The starting design is a helical minibinder of 88 residues, set against a bacterial carrier domain-containing protein.

Target sequence: MNQLAETYNILKKSLKEIENILAQEIATILSVDPSTVIKDVPLHEMGVDSLSFVELLVFIEKTFNIKLMESGLTREDFRTIHSLASSISYTGYRL

Starting sequence: MSEEILKLLEEAYELAEKALEKGKISEATAEKIKAKIEELYSEVKGEGSFDDEAFKEYGIEGILEALGSPKFRELLEELVEIRRKMRQ

Modelled complex:
């Protein structure tokens, strides 16, 4: 059977799951309906302030078992939910 | 770790006062958190901080550095828990 194709499909689902997990947490942090959270809008434009951002980072480290200081992620990776989810997925994909 | 860390500490101080006002933390807890914030504030001002003017535009590098520091991380995690309690 095609093991590479099945692995690729699992990783694609993981990306969508990561996006949904992040969107849900951001909605909780901002006290808004998850349906109003837009994946391609910069986080600061959705009202994520400094403490809200810290809260999100702590959540990411605990949920995905990542040490963000050591991850090599940059400012661009944290721009939107989509870019952040892609970077989280890529970090796990490289393992 | 300059102005963005100091601004974060100022926001944390306000959060502690709001949490006390709403009864989500005790007076003793609020005073401990404020004292820890004041200690960290003095350390940032007193250490001759790394010049991170180039990074302060979004504050991300300063915040990531703070999460890598045991003292700042402990405070930030306590503040995150306070914010979660205020949503209940």
């Amino acid at each position: 059977m095609n093991q590479l194709a099945e692995t690729y499909n699992i990783l694609k689902k993981s990306l969508k799951e990561i996006e949904n997990i992040l969107a849900q947490e951001i909605a909780t942090i901002l006290s808004v309906d998850p349906s109003t959270v837009i994946k391609d809008v910069p986080l600061h434009e959705m009202g994520v302030d400094s403490l809200s951002f810290v809260e999100l980072l702590v959540f990411i480290e605990k949920t995905f078992n990542i040490k963000l200081m050591e991850s090599g992620l940059t400012r661009e990776d944290f721009r939107t939910i989509h870019s952040l989810a892609s970077s989280i997925s890529y970090t796990g994909y490289r393992l | 770790m300059s102005e963005e860390i100091l601004k974060l500490l100022e926001e944390a101080y306000e959060l502690a006062e709001k949490a006390l006002e709403k009864g989500k933390i005790s007076e003793a807890t609020a005073e401990k958190i404020k004292a820890k914030i004041e200690e960290l504030y003095s350390e940032v001002k007193g250490e001759g901080s790394f010049d991170d003017e180039a990074f302060k535009e979004y504050g991300i590098e300063g915040i990531l550095e703070a999460l890598g520091s045991p003292k700042f991380r402990e405070l930030l995690e306590e503040l995150v828990e306070i914010r979660r309690k205020m949503r209940q």

All structures and outcomes here are computed, with each effect judged by comparing predicted interfaces, and none is measured.

The binder sits on a mostly helical face of the target. Its helix 1 lies over target L51, and helix 3 covers a hydrophobic patch that includes target F53, V54, L57 and F78. Helix 4 crosses target V54 and V58 and ends with R83, R84 and R87, which all form salt bridges with target E55. The starting design serves as the current lead until a variant outranks it.

## Round 1

The binder takes A12->Y, I63->M and R84->H. In helix 1, A12 grazes target L51. In helix 3, I63 rests on target F53 and V54, and in helix 4, R84 pairs with target E25 and E55.

Predicted binding after these mutations is reduced, and the lead stays. M63 extends to target S50 and L57, but Y12 finds no steady partner and H84 only brushes E55. Losing the salt bridges to a shorter, mostly neutral histidine is a plausible cause, though no mutation is isolated.

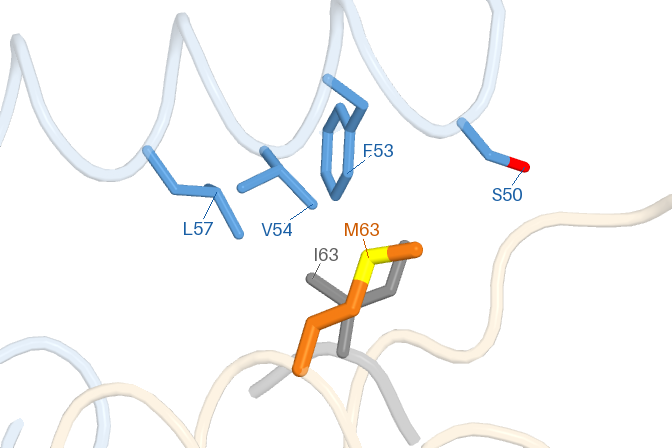
I63->M beside target S50, F53, V54 and L57, with the old side chain gray, the new one orange and target residues blue. Here and below, any dashes link polar atoms that lie close in one sampled model; the description keeps to bonds found in a majority of the models.

## Round 2

L8->A shortens a helix 1 residue that covers target S50, L51 and V54. E77->R reverses a helix 4 charge next to target V58.

Following these mutations, the binder is predicted to bind far more weakly, and both are dropped. The model cannot place it with confidence, so there are no new contacts to read. Either lost hydrophobic cover or the charge reversal could be responsible.

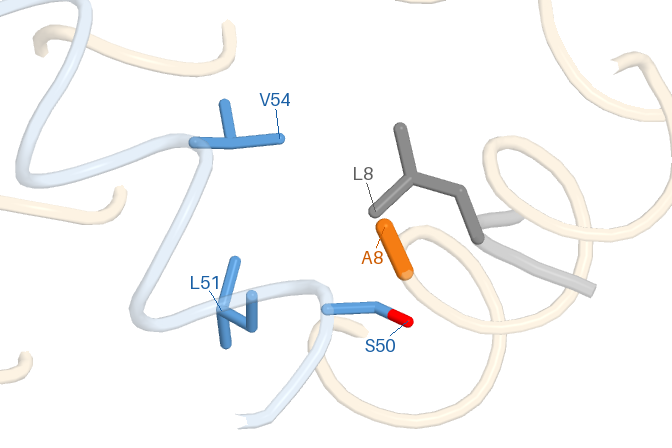
L8->A with target S50, L51 and V54.

## Round 3

F55->H changes a binder loop residue that skims target R75, while I63->V trims the side chain on target F53 and V54.

Adding this pair should make binding little different, and the lead is unchanged. H55 has no steady contact, and V63 keeps both partners. A smaller branched side chain appears sufficient there.

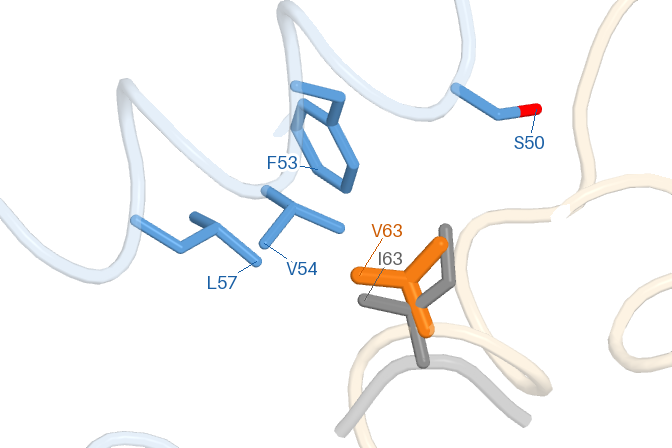
I63->V with target S50, F53, V54 and L57.

## Round 4

The mutations are L15->A, V80->M and R84->M. Binder L15 leans on target L51 from helix 1. In helix 4, V80 sits against target V54, E55 and V58, and R84 bridges to target E25 and E55.

Once they are introduced, the modelled interaction weakens, so none is kept. A15 hardly reaches L51, M80 trades V54 and V58 for L51, and M84 has no stable partner. As in round 1, removing R84 accompanies a setback, but poorer hydrophobic packing may also contribute.

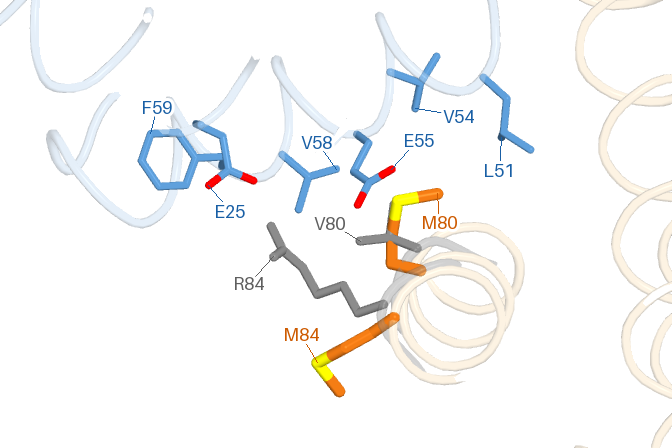
V80->M and R84->M with target E25, L51, V54, E55, V58 and F59.

## Round 5

Y58->D alters the binder loop before helix 3, where the tyrosine has no consistent target contact.

Our model suggests that this enhances recognition of the target, and the variant becomes the current lead. D58 lies just within reach of target R75. Elsewhere, binder E4 gains a hydrogen bond to target S50, and binder L15 leaves target L51. Attraction between aspartate and arginine may explain the gain, although their contact is marginal.

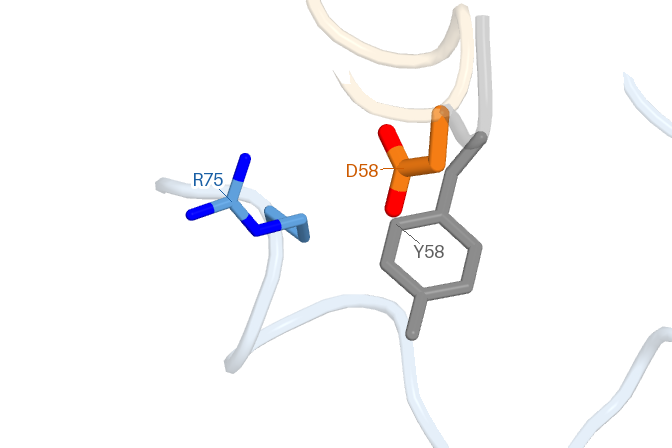
Y58->D with target R75.

## Round 6

E65->D and L79->I are conservative changes. Binder E65, in helix 3, lightly touches target M69, and binder L79, in helix 4, does the same with target L51.

Computed binding after these mutations is about unchanged, and the lead stands. Both new residues remain peripheral, which probably explains the tolerance. Binder E61 loses its salt bridge to target R75 without evident cost.

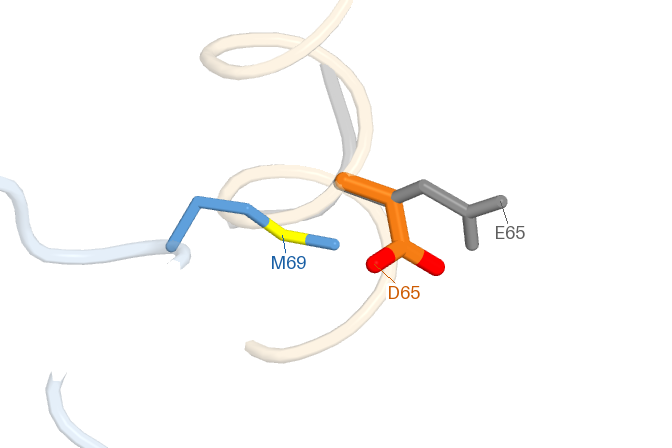
E65->D with target M69.

## Round 7

E11->V removes a helix 1 acid that lies on target L51, near the like charge of target D49. R87->W replaces an arginine paired with target E55.

Following both mutations, the binder is expected to bind much more weakly, and they are discarded. No reliable bound arrangement emerges. Tryptophan is bulky and cannot form the salt bridge, which makes it a suspect, but the valine's share is unknown.

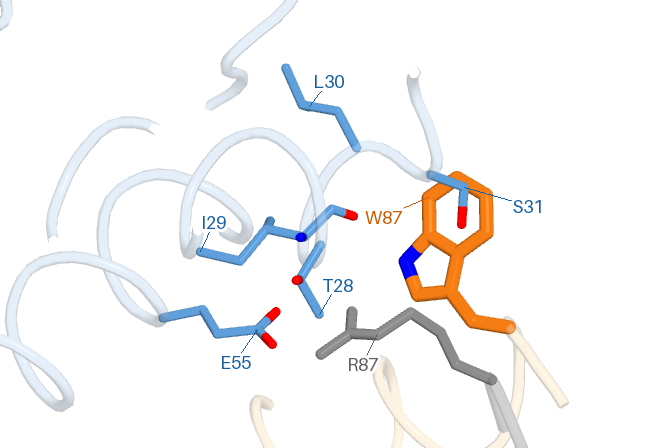
R87->W with target T28, I29, L30, S31 and E55.

## Round 8

E11->A removes the same binder acid beside target D49 and L51. L67->M changes a helix 3 residue resting on target L57.

Adding the two should make predicted binding tighter, and this variant takes over as the current lead. A11 still touches L51 without the like charge, M67 spreads across target L57, V58 and E61, and binder L15 returns to L51. Less repulsion and broader packing could each help.

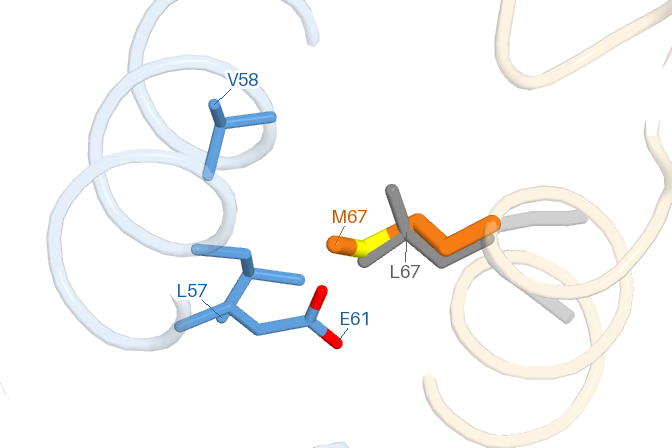
L67->M with target L57, V58 and E61.

## Round 9

R87->K keeps the positive charge at the end of binder helix 4, where arginine pairs with target E55.

Once lysine is introduced, the predicted interaction weakens sharply, and the lead keeps arginine. K87 still bridges to E55 and hydrogen-bonds to the backbone of target I29, while binder E77 loses a salt bridge to target K62. These contacts do not explain so large a drop, but charge alone seems insufficient.

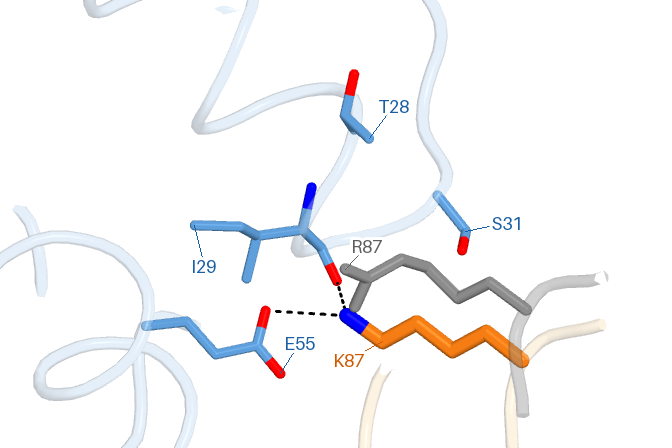
R87->K with target T28, I29, S31 and E55.

## Round 10

L64->Y enlarges a helix 3 residue nestled against target L68 and F78.

Our model suggests that this hinders recognition, so it is not carried forward. Y64 keeps both partners and adds a hydrogen bond to the backbone of target L73. However, binder M67 loses target E61, and binder E77 loses its bridge to target K62. The ring may fit less well than leucine and shift neighboring contacts.

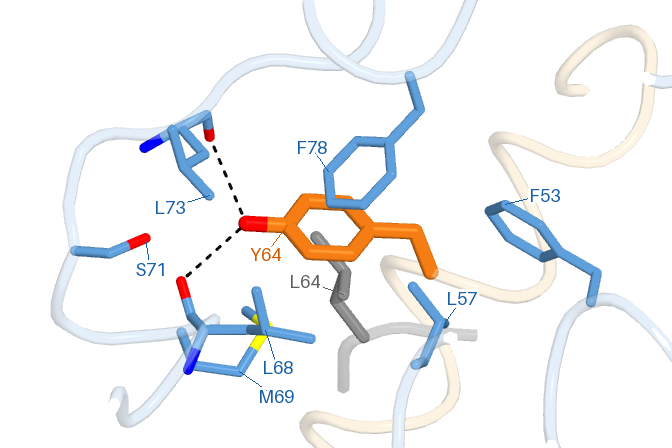
L64->Y with target F53, L57, L68, M69, S71, L73 and F78.

## Round 11

This round combines M1->S, I63->V and S69->N. Binder M1 and S69 are loop residues without steady target contacts, and I63 now rests on target F53.

Predicted binding after these mutations is improved, and all three enter the current lead. S1 and N69 stay off the interface, while V63 meets target S50, F53 and V54. Binder K56 and E61 settle against target R75, and binder D58 against target H44, as M67 leaves target L57, V58 and E61. Helix 3 may have reseated. Valine cannot take sole credit, especially as its pairing in round 3 was neutral.

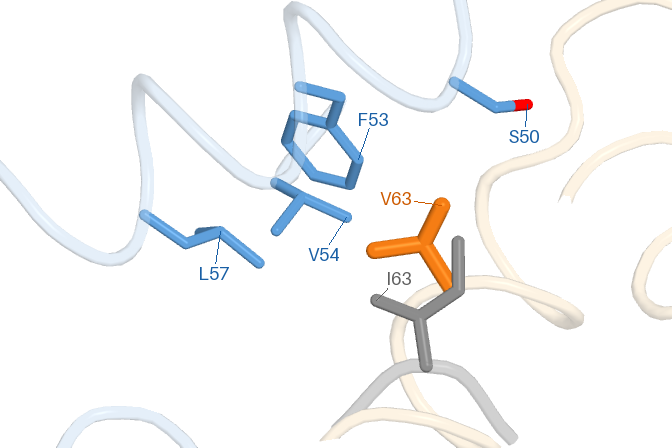
I63->V with target S50, F53, V54 and L57.

## Round 12

I60->E puts an acid in helix 3, where isoleucine is tucked against target F53, R75 and F78.

Following this mutation, the binder is modelled to bind far more weakly, and the lead stays. E60 merely grazes R75, and the binder's K56 and D58 lose their contacts with target R75 and H44. A carboxylate is probably a poor substitute against two aromatic rings, at least with the rest of this binder unchanged.

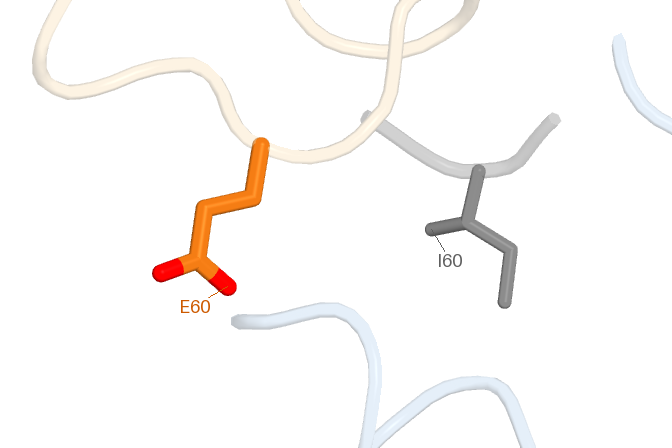
I60->E, with the old binder overlaid on the new pose and no target residue near enough to draw.

## Round 13

I60->E is paired with E3->K. Binder I60 contacts target F53, R75 and F78, whereas E3 in helix 1 has no regular partner.

Adding both should make computed binding much weaker, and neither is kept. K3 makes no steady contact, and E60 retains only F53. The resemblance to round 12 points to position 60.

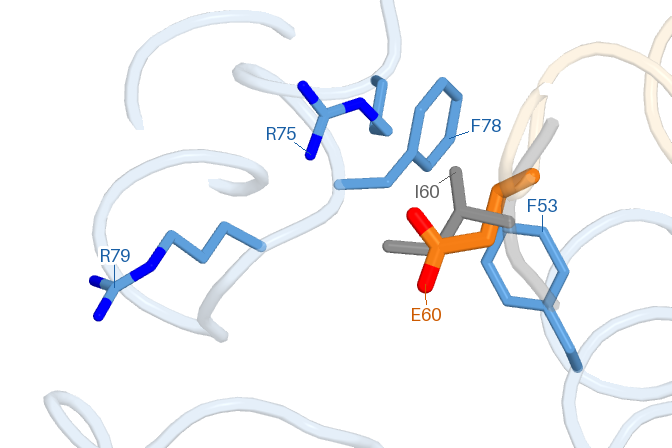
I60->E with target F53, R75, F78 and R79.

## Round 14

R87->M removes a binder arginine that now lies against target I29, hydrogen-bonds to its backbone and pairs with target E55.

Once methionine is introduced, the predicted interaction weakens, and the lead holds. M87 only brushes target S31. Arginine's broad, hydrogen-bonding tip probably suits this site, though it is unclear why methionine costs less than lysine did.

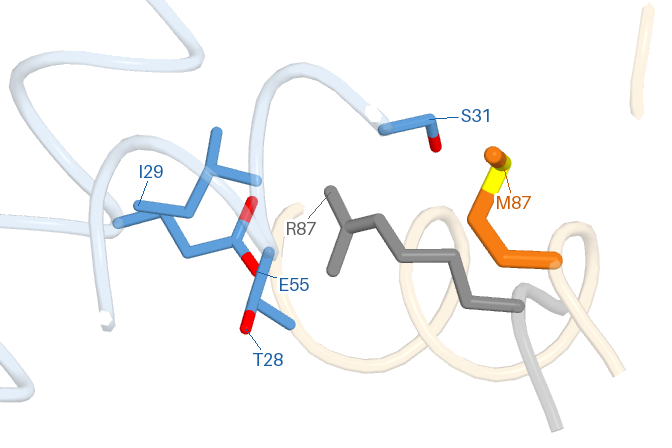
R87->M with target T28, I29, S31 and E55.

## Round 15

I60->E comes with K36->M in helix 2 and E57->G in the loop before helix 3. Of the original binder residues, only I60 has steady contacts, with target F53, R75 and F78.

Our model suggests that the set has little effect on recognition, and the lead is retained. M36 and G57 stay clear of the target. E60 lies against R75, and binder L64 picks up target L57, L68 and T74. A more flexible, less acidic loop might permit a pose that accommodates glutamate, but neither companion mutation is tested alone.

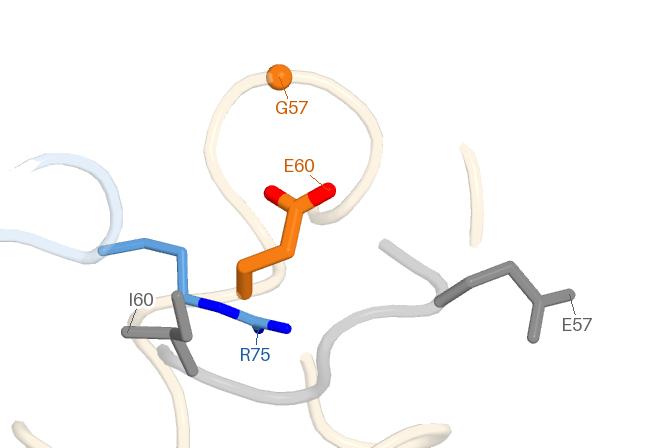
I60->E and E57->G with target R75, the old binder overlaid on the new pose.

## Round 16

F72->M changes a helix 4 residue with no lasting target contact.

Modelled binding after this mutation is essentially unchanged, and the lead keeps phenylalanine. M72 also stays off the interface, which likely explains the tolerance, although binder K56 slips from target R75.

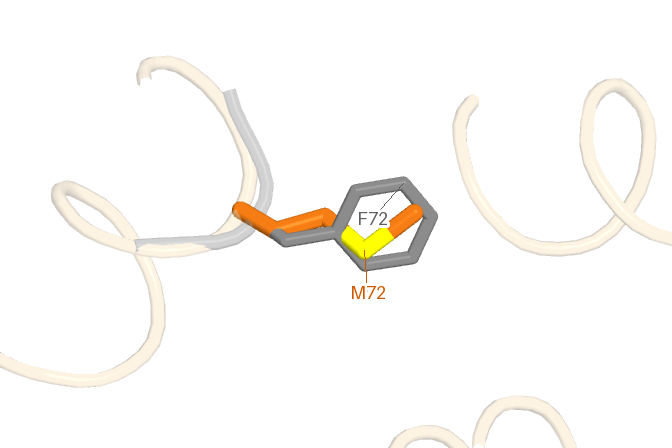
F72->M, with no target residue close enough to show.

## Round 17

The mutations are L64->Q and R87->F. Binder L64 sits against target M69 and F78, and R87 engages target I29 and E55.

Following them, the binder is predicted to bind far more weakly, and both are dropped. Q64 exchanges its hydrophobic contacts for a hydrogen bond to the backbone of target L73, and F87 just skims target S31. Both positions have fared badly when mutated alone, so each may contribute.

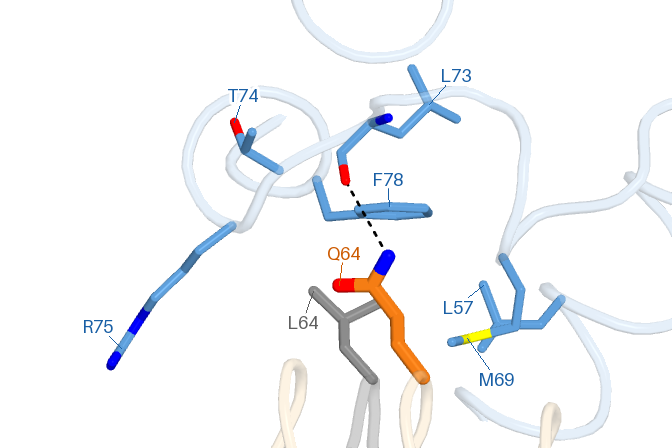
L64->Q with target L57, M69, L73, T74, R75 and F78.

## The final design

The best design is the lead from round 11, carrying M1->S, E11->A, Y58->D, I63->V, L67->M and S69->N. It is predicted to bind far better than the start, with a confidently modelled interface in which binder D58 and E61 both form salt bridges with target R75.

Final sequence: SSEEILKLLEAAYELAEKALEKGKISEATAEKIKAKIEELYSEVKGEGSFDDEAFKEDGIEGVLEAMGNPKFRELLEELVEIRRKMRQ

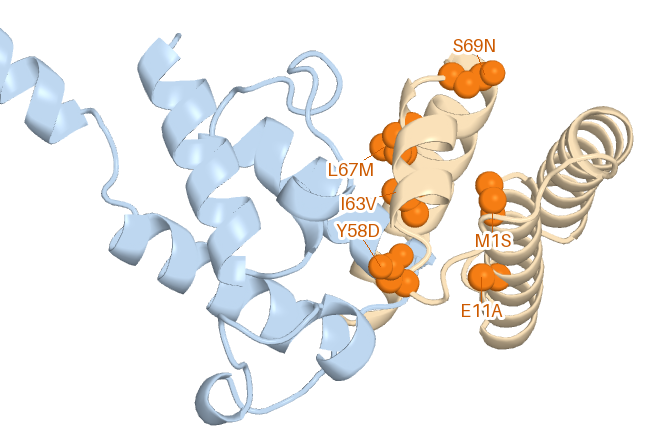
The final complex, with the target pale blue, the binder pale orange and the side chains that differ from the start as orange spheres.

## What the target wants

The predictions favor hydrophobic cover over target L51, F53, V54, M69 and F78, supplied by binder L8, L15, I60, V63, L64, M67, L76 and V80. Leucine is preferred at 64, where a backbone hydrogen bond does not rescue tyrosine or glutamine. Position 63 accepts valine or isoleucine. Position 60 is safest hydrophobic, since glutamate is tolerated only alongside K36->M and E57->G.

Around that core, the predictions favor complementary charges: binder R83, R84 and R87 facing target E55, and an acid at binder 58 near target R75. The evidence is clearest for R87, where even lysine fares badly. Keeping R84, preserving the bulk of L8 and L15, and avoiding an acid at binder 11 beside target D49 also look favorable, though these rest on combined mutations.